# Side chains at the interface of a minibinder and a 5'-3' exonuclease

A tyrosine stood out at one end of the site, its ring met by acidic, basic and oily side chains from the binder. It belonged to the target, a 5'-3' exonuclease from Clostridia, and the binder was a helical miniprotein of 94 residues.

The target sequence: MPKLLIIDGSSMLSTSYYGNLPKSILFAKTEEEKEKHYGQILHTSDGKYTNAMFTMLRTLLGIYKKVKAEYVAFVFDKTRDTFRRTELGADFYKANRKETAKPLKEQFIQMEEFLQEIGCAVFMSDDYEADDYAASLVEKFEGPDLQTYVLTKDHDYFQVVSEYTRMWRVVNKDKLEQLKETYGLFGNDVYESLPANVFEYTPEIVYAEEGVYPQQIPVLLAITGDPGDGIPGCKGVSSAAASLVDEYKSLDEIYAAIDDCEGVAKKEKELNGFWKEYLGIGRSPLKALKTNREMVYLSEKLATMKRDIDISCGIEDLKLCVDIDKLKEELGRYEMSSLIKEVENL

The starting binder: SVFSEFFAYLGSDEETRQAQRVAEALLAQASAETRDAFDEFARRAMAGISEEELLAAAEALADRMQADINAKKAPILLRSLSRKVLRRRERERQ

Modelled complex:
């Protein structure tokens, strides 16, 4: 069966940067103090930073050797001023994230150029995030005749997982062992054949992790929020969210149950009784859900990845057709001799 | 098997097939005792124990699964399965 690998390049590059950063920079308190030590970052003889690029490319070559995916697409973030801020008016969305460090920003530019020079498909724009492009690629191409994978380090793609699409999460050895032990996956043929440090999320494992199926993940996040992305959710509601969402499947159904009470105390007591007895909800979220209704619906919009971006290409435009001589030339520009040797062994 | 019979009893819809796959994933590492406890829950559910007994049995089984394996979402699954049993019974009475 042919394979499509969708690579969250922003997740991979950012994590590779911080995972291979001198401690003097990693723990510095001011930007001025960080800049004093930038010369310690892996770089070419002409001063181009390469710590993130090298680490990401090494990981991707290792995955390619194992998987040999026929189709590959890269997705990147370009700006924070996407439709979530400009159209939905959510200035708080991702507002707590720091400015991209200069050496990492330069490597984003370098990696985009590198991938284009070697002929890889790259998706990014001012309007949409990397995960929106990933979800739209999944929507367009997934199916019974194509095995689709979304590769990420720290980005949560649970909502795109389906019968035909898996999330591949790059994790350290200890986390991988923990996940495999939790789900009884040691000796499993699929999991023993995965690339090094990759765990595969199926719809079943998403449910086991989150208590809801992949399609309900945006509804779950609408209630729990996502502090990392500045998505508020329903303040004060956390442990009840999965039970509500698994039962009702949508915000409209949750709020229909609430609205059917018509504010009548007897009806609300009956609803709370049903939630407690049948859903195991000890502390009722009823008042919080009523108070936060508008923010919950906005949070769902913020948490939902776009699946309708116009992807103007066909699947054959994603075919991995890298010119080996061009790849070696580009690796040589960045002084990555060890990776050139790995490419020669492909 | 009692496991397969239970999920056939619940239905053939996509949500029931998903629940079966989740149960398989969670029970894959479970002890023989816990797998037997699941089968006993399934037998009792199909035999028509009272709603009160069904909910209590589901809670007890969820506690056993959490103790035997790190299945923090077992209570959600077992409550969902219990709701499916009750919906199946309601359909059969009509």
């Amino acid at each position: 069966m042919p394979k499509l690998l969708i690579i969250d390049g922003s997740s991979m590059l950012s994590t590779s940067y911080y995972g291979n950063l001198p401690k003097s920079i990693l723990f510095a308190k001011t930007e001025e103090e960080k800049e004093k030590h930038y010369g310690q970052i892996l770089h070419t003889s002409d001063g181009k930073y390469t710590n993130a690029m090298f680490t990401m490319l090494r990981t991707l070559l290792g995955i390619y050797k194992k998987v040999k995916a026929e189709y590959v697409a890269f997705v990147f973030d370009k700006t924070r001023d996407t439709f979530r801020r400009t159209e939905l008016g959510a200035d708080f969305y991702k507002a707590n994230r720091k400015e991209t460090a200069k050496p990492l920003k330069e490597q984003f530019i370098q990696m985009e150029e590198f991938l284009q020079e070697i002929g890889c498909a790259v998706f990014m724009s001012d309007d949409y995030e990397a995960d929106d492009y990933a979800a739209s690629l999944v929507e367009k191409f997934e199916g019974p005749d194509l095995q689709t994978y979304v590769l990420t380090k720290d980005h949560d793609y649970f909502q795109v997982v389906s019968e035909y699409t898996r999330m591949w999460r790059v994790v350290n050895k200890d986390k991988l062992e923990q996940l495999k032990e939790t789900y009884g996956l040691f000796g499993n043929d699929v999991y023993e054949s995965l690339p090094a440090n990759v765990f595969e999320y199926t719809p079943e494992i998403v449910y086991a992790e989150e208590g809801v199926y992949p399609q309900q993940i945006p509804v779950l996040l609408a209630i729990t929020g996502d502090p990392g992305d500045g998505i508020p959710g329903c303040k004060g509601v956390s442990s009840a969210a999965a039970s509500l969402v698994d039962e009702y499947k949508s915000l409209d159904e949750i709020y229909a149950a609430i609205d059917d009470c018509e504010g009548v105390a007897k009806k609300e007591k009956e609803l709370n009784g049903f939630w407690k007895e049948y859903l195991g909800i000890g502390r009722s979220p009823l008042k919080a859900l009523k108070t936060n209704r508008e923010m919950v619906y906005l949070s769902e919009k913020l948490a939902t990845m776009k699946r309708d971006i116009d992807i103007s290409c066909g699947i054959e435009d994603l075919k991995l057709c890298v010119d080996i001589d061009k790849l070696k030339e580009e690796l040589g520009r960045y002084e990555m001799s060890s990776l050139i040797k790995e490419v020669e062994n492909l | 098997s009692v496991f397969s019979e239970f999920f056939a009893y619940l239905g053939s819809d996509e949500e029931t097939r998903q629940a079966q796959r989740v149960a398989e994933a969670l029970l894959a590492q479970a002890s023989a005792e816990t797998r037997d406890a699941f089968d006993e829950f399934a037998r009792r559910a199909m035999a028509g124990i009272s709603e009160e007994e069904l909910l209590a049995a589901a809670e007890a089984l969820a506690d056993r699964m959490q103790a035997d394996i790190n299945a923090k979402k077992a209570p959600i699954l077992l409550r969902s399965l219990s709701r499916k049993v009750l919906r199946r019974r309601e359909r059969e009475r009509q």

That tyrosine, Tyr278, shared the target surface with Tyr207, Tyr213 and several acidic residues. Each round made one mutation in the parent sequence, meaning the best design up to that point. All structures and effects were computed rather than measured, by predicting the complexes and comparing their interfaces.

## Round 1: Lys73 to Asn

The binder's Lys73, in a loop, lay against the target's Ala208, Glu209, Glu210 and Gly211. With Asn there, the design was predicted to bind far more tightly, and it became the parent sequence.

Asn73 hydrogen-bonded to the backbone of Ala208 and Glu209 and still touched Gly211. Its binder neighbor Lys72 also settled against Glu209, bonding to that residue's backbone. A short amide probably suited this stretch of exposed main chain better than a long, flexible lysine.

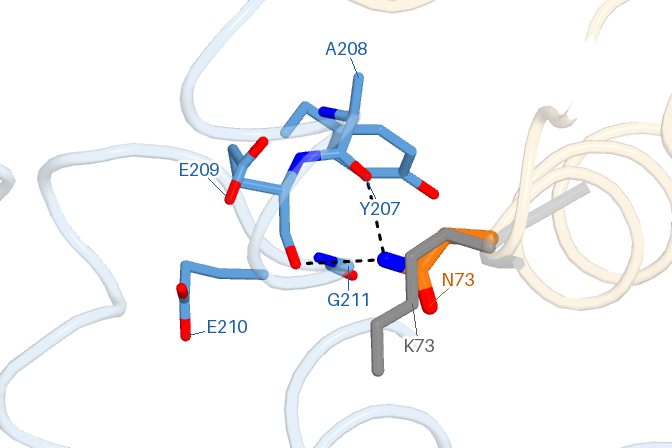
Lys73 to Asn, with the old side chain in gray, the new one in orange and target residues Tyr207 through Gly211 in blue. Each close-up shows one of several predicted models, with close polar atoms joined by dashes; the description keeps to bonds found in a majority of the models.

## Round 2: Arg83 to Gln

On binder helix 5, Arg83 formed a salt bridge with the target's Glu247 and rested against Phe274 and Tyr278. The Gln variant was predicted to bind much more weakly and was set aside. It could not be placed reliably on the target, perhaps because glutamine lacks both the charge and the reach of arginine.

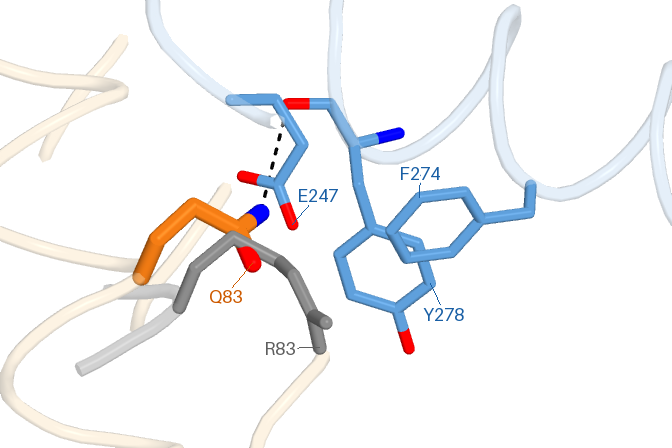
Arg83 to Gln, with target residues Glu247, Phe274 and Tyr278.

## Round 3: Ala25 to Arg

Ala25, on binder helix 2, only grazed the target's Glu204. Predicted binding was far weaker with Arg, so the parent sequence stood. The binder adopted a different pose, in which Arg25 made a salt bridge and a backbone hydrogen bond with the target's Glu247 and touched Tyr248 and Glu253. The original arrangement may have had no room for so large a residue.

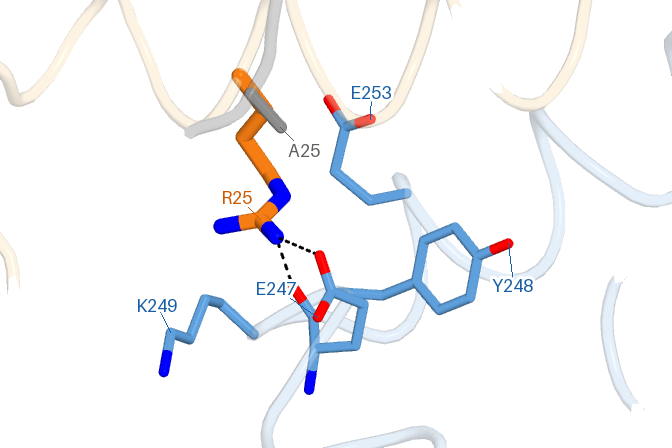
Ala25 to Arg, with the old binder laid onto the new pose near target residues Glu247, Tyr248, Lys249 and Glu253.

## Round 4: Leu55 to Tyr

From binder helix 4, Leu55 leaned on the target's Glu277 and Tyr278. Tyr left predicted binding essentially unchanged and was not kept. The new ring contacted Tyr278 alone, which suggested that either side chain could supply an adequate nonpolar surface there.

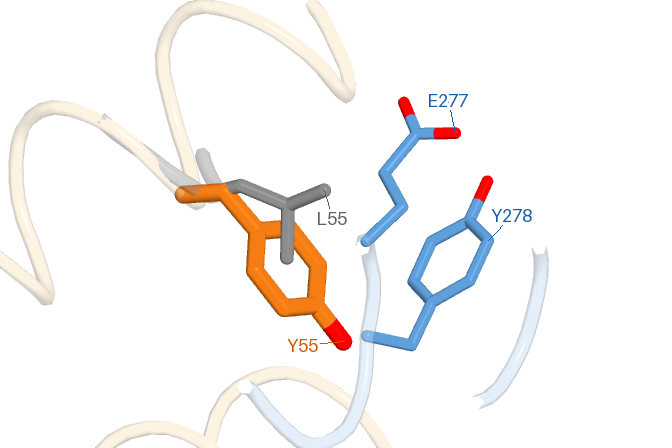
Leu55 to Tyr, beside target residues Glu277 and Tyr278.

## Round 5: Arg79 to Gln

Arg79, on binder helix 5, lay along the target's Leu279 and Gly280. Changing it to Gln gave a design predicted to bind much more weakly, with no dependable pose. The arginine's length may have mattered for packing, but it had no salt bridge to lose, and its contacts did not fully explain so large an effect.

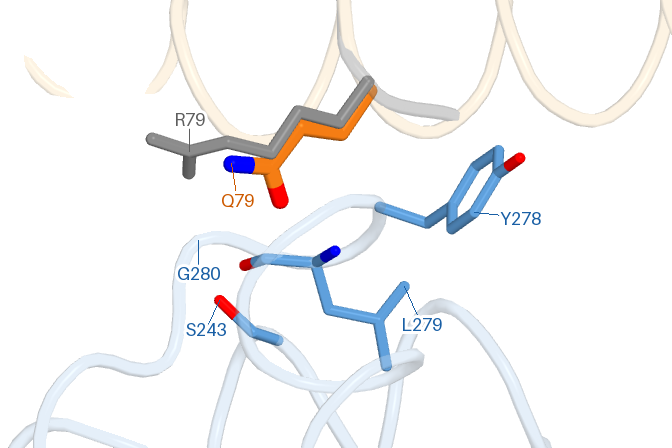
Arg79 to Gln, with the variant laid onto the earlier design's pose near target residues Ser243, Tyr278, Leu279 and Gly280.

## Round 6: Val22 to Ala

Val22, on binder helix 2, nestled among the target's Glu204, Tyr207 and Tyr213. Trimmed to Ala, the binder was predicted to bind far more weakly. Ala22 scarcely reached those same residues, so the two missing methyl groups had probably been filling space against the aromatic rings.

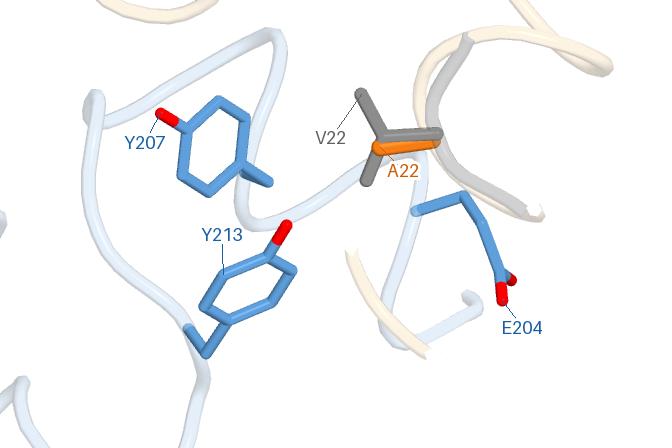
Val22 to Ala, among target residues Glu204, Tyr207 and Tyr213.

## Round 7: Gln18 to Phe

One turn earlier on that helix, Gln18 touched the target's Tyr213. The Phe variant was predicted to bind about as tightly as the parent sequence, which was retained. Phe18 also rested on Tyr213, apparently exchanging one serviceable contact for another.

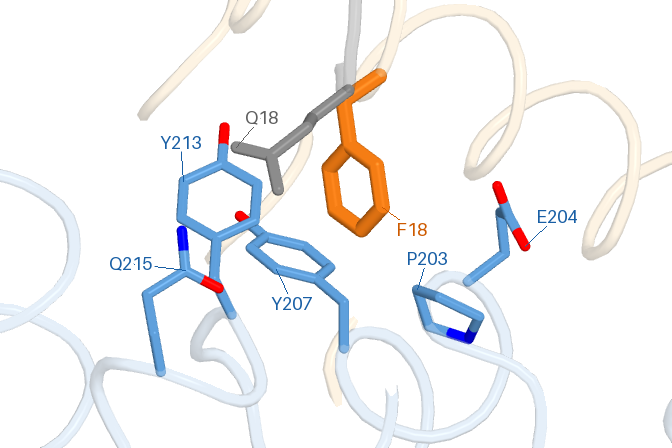
Gln18 to Phe, with target residues including Tyr207, Tyr213 and Gln215.

## Round 8: Ser80 to Arg

Ser80, on binder helix 5, hydrogen-bonded to the target's Asp246. The prediction for Arg was much weaker binding. Arg80 did form a salt bridge with Asp246 and touch Tyr213, but it also approached the target's Lys249, and the binder's Leu77 lost contact with Tyr207. Crowding and repulsion between like charges likely outweighed the new ion pair.

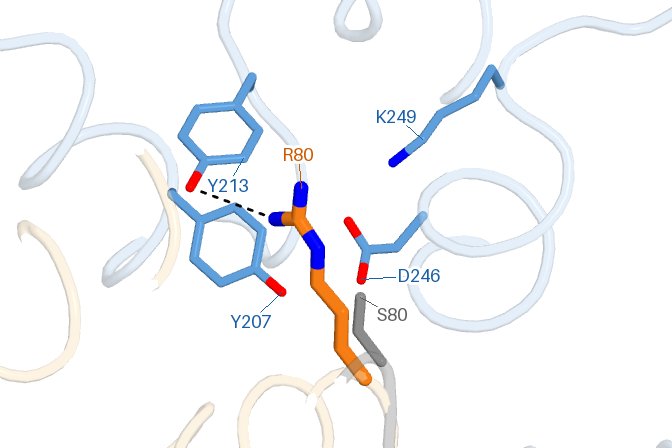
Ser80 to Arg, with target residues Tyr207, Tyr213, Asp246 and Lys249.

## Round 9: Arg83 to Trp

This mutation put Trp where the binder's Arg83 had paired with the target's Glu247, alongside Phe274 and Tyr278. The variant was predicted to bind far more weakly, and its placement was uncertain. A broad aromatic surface seemed no substitute for a flexible, positively charged side chain.

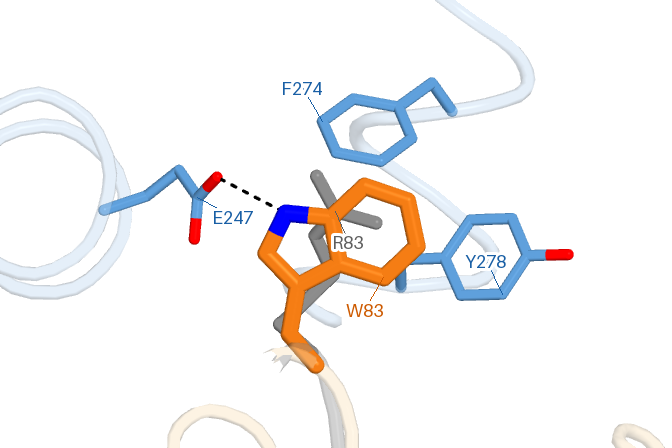
Arg83 to Trp, near target residues Glu247, Phe274 and Tyr278.

## Round 10: Leu77 to Val

Leu77, on binder helix 5, pressed against the target's Tyr207. With Val, predicted binding weakened sharply, and no trustworthy arrangement of the complex emerged. Valine is shorter and branches next to the backbone, so it may have fallen short of the ring or suited the helix less well.

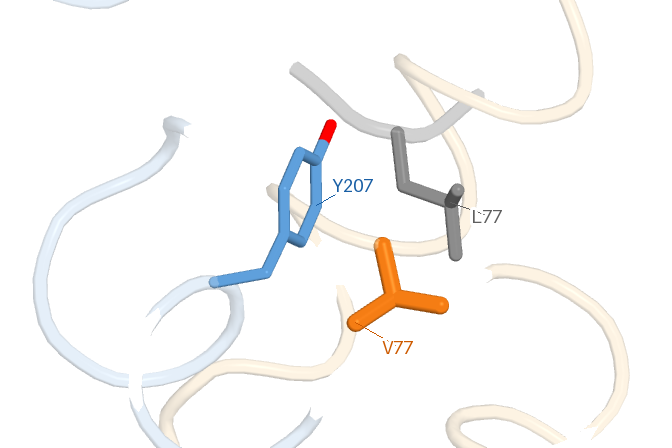
Leu77 to Val, beside target residue Tyr207.

## Round 11: Arg83 to Tyr

Here Tyr replaced the binder's Arg83, the partner of the target's Glu247, Phe274 and Tyr278. This design was predicted to bind much more weakly and could not be positioned with confidence. A hydroxyl can hydrogen-bond to glutamate, but presumably could not make up for the lost charge.

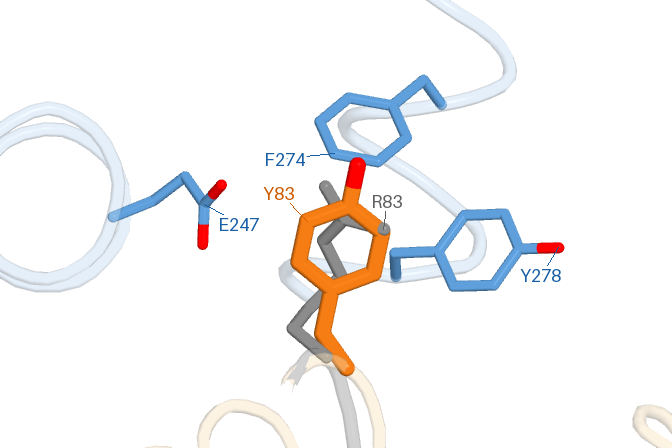
Arg83 to Tyr, with target residues Glu247, Phe274 and Tyr278.

## Round 12: Gln29 to Arg

In the parent sequence, Gln29 of helix 2 touched the target's Tyr183 and Gly184 and hydrogen-bonded to the backbone of Gly184. The Arg variant was predicted to bind more tightly, and the mutation was carried forward with Asn73.

Arg29 still lay against both residues, while its hydrogen bond went to the backbone of the target's Thr182. The longer side chain may have reached a better-placed carbonyl. No salt bridge appeared at this position.

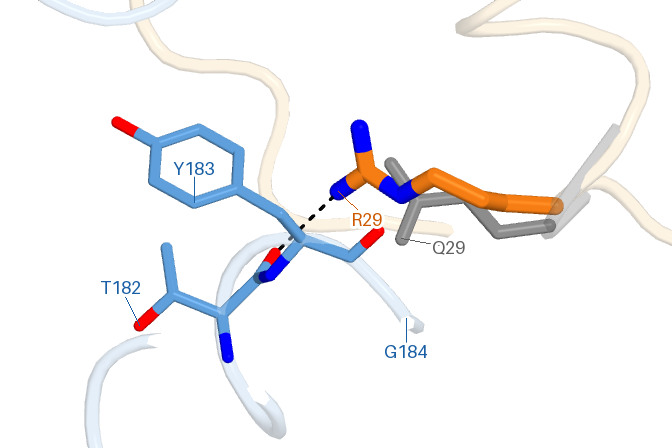
Gln29 to Arg, alongside target residues Thr182, Tyr183 and Gly184.

## Round 13: Leu55 to Glu

The binder's Leu55, which sat against the target's Glu277 and Tyr278, now became Glu. Binding was predicted to be far weaker, and the pose was unresolved. Since Tyr had been tolerated here, the likely trouble was trading nonpolar surface for a negative charge beside Glu277.

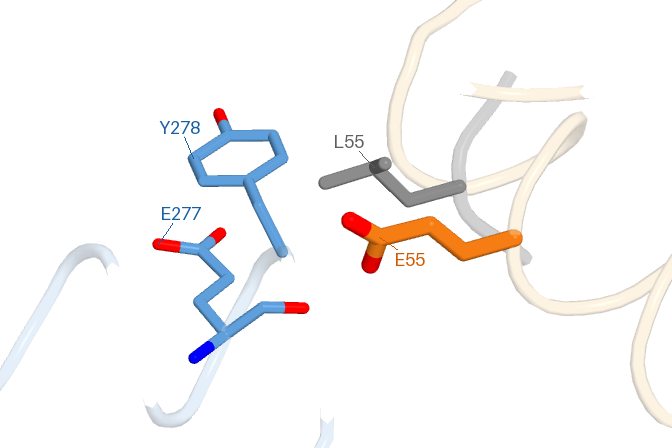
Leu55 to Glu, next to target residues Glu277 and Tyr278.

## Round 14: Ala32 to Glu

Ala32, on binder helix 3, had no consistent contact with the target. Carrying Glu instead, the design was predicted to bind much more weakly and lacked a reliable pose. The contacts did not explain this, although an effect on the binder's own fold was possible.

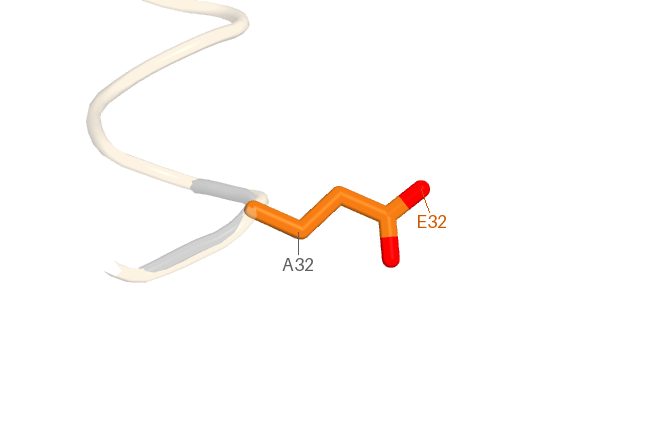
Ala32 to Glu, with the variant laid onto the earlier design's pose and no target residue close enough to draw.

## Round 15: Arg83 to Phe

The binder's Arg83 still bridged to the target's Glu247 and lay against it, Phe274 and Tyr278. Phe in its place led to far weaker predicted binding. The ring touched Glu247 and Tyr278, and the binder's Glu51 gained packing against Tyr278. However, the salt bridge was gone, as was the bond from the binder's Ser80 to Asp246. Packing apparently could not repay those polar losses.

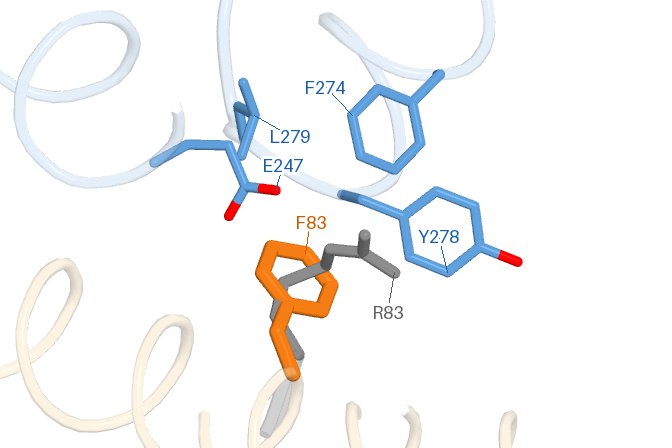
Arg83 to Phe, with target residues Glu247, Phe274, Tyr278 and Leu279.

## Round 16: Leu26 to Tyr

Leu26, on binder helix 2, made no lasting contact with the target. With Tyr, the design was predicted to bind more tightly and became the new parent sequence.

Tyr26 reached the target's Ala208. Elsewhere, the binder's Leu77 gained a backbone hydrogen bond to Tyr207, while its Ile76 lost contact with Ala242. The longer aromatic side chain probably spanned a gap that leucine had left open.

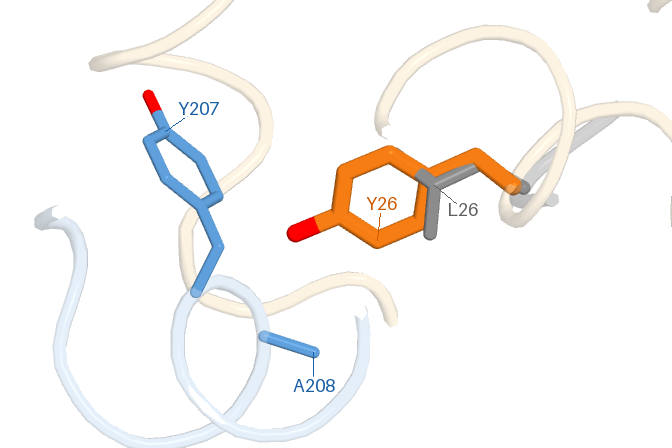
Leu26 to Tyr, near target residues Tyr207 and Ala208.

## Round 17: Arg83 to Tyr

In the updated parent sequence, Arg83 retained its salt bridge to the target's Glu247 and its contacts with Phe274 and Tyr278. As in round 11, the Tyr variant was predicted to bind far more weakly and was dropped.

This time Tyr83 could be seen against Glu247 and Phe274. The binder's Glu51 and Ile76 gained packing with Tyr278 and Ala242 respectively, but its Gln18 lost a hydrogen bond to Gln215 and its Lys72 stopped leaning on Glu209. The missing positive charge, common to every replacement at position 83, remained the simplest explanation.

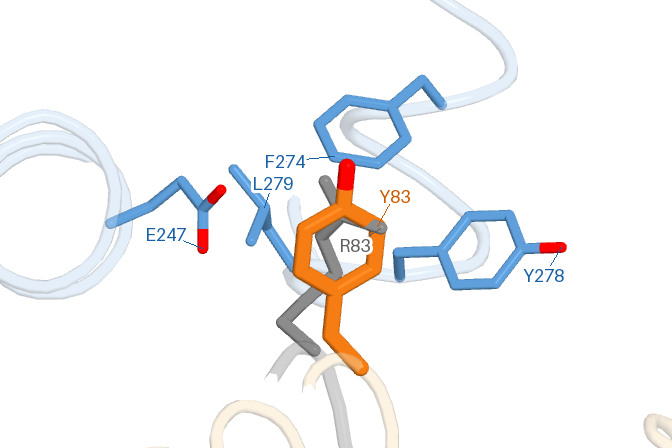
Arg83 to Tyr, among target residues Glu247, Phe274, Tyr278 and Leu279.

## Lys73 to Asn, Gln29 to Arg and Leu26 to Tyr together

The best design came from round 16 and carried these three mutations. It was predicted to bind far more tightly than the starting binder, with a confidently modelled interface.

Its sequence: SVFSEFFAYLGSDEETRQAQRVAEAYLARASAETRDAFDEFARRAMAGISEEELLAAAEALADRMQADINAKNAPILLRSLSRKVLRRRERERQ

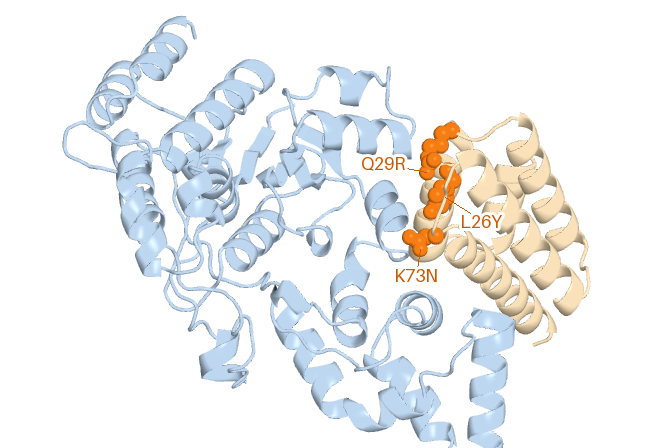
The whole final complex, with the target in pale blue, the binder in pale orange and the side chains that differ from the start as orange spheres.

What did this target want from a binder? On helix 5, the predictions favored Arg83, combining charge for the target's Glu247 with packing against Phe274 and Tyr278. They also favored a long Arg79 and a small Ser80, the latter bonded to the target's Asp246. Around the target's Tyr207, they preferred the nonpolar bulk of binder residues Val22 and Leu77, with Tyr26 extending to nearby Ala208. Exposed target backbone was best met by the hydrogen-bonding side chains of Asn73 and Arg29. Binder positions 18 and 55 accepted aromatic rings without benefit.

The predictions argued against removing the charge at binder position 83, shortening the side chains at 22, 77 or 79, putting a bulky arginine at 25 or 80, and placing glutamate at 32 or 55.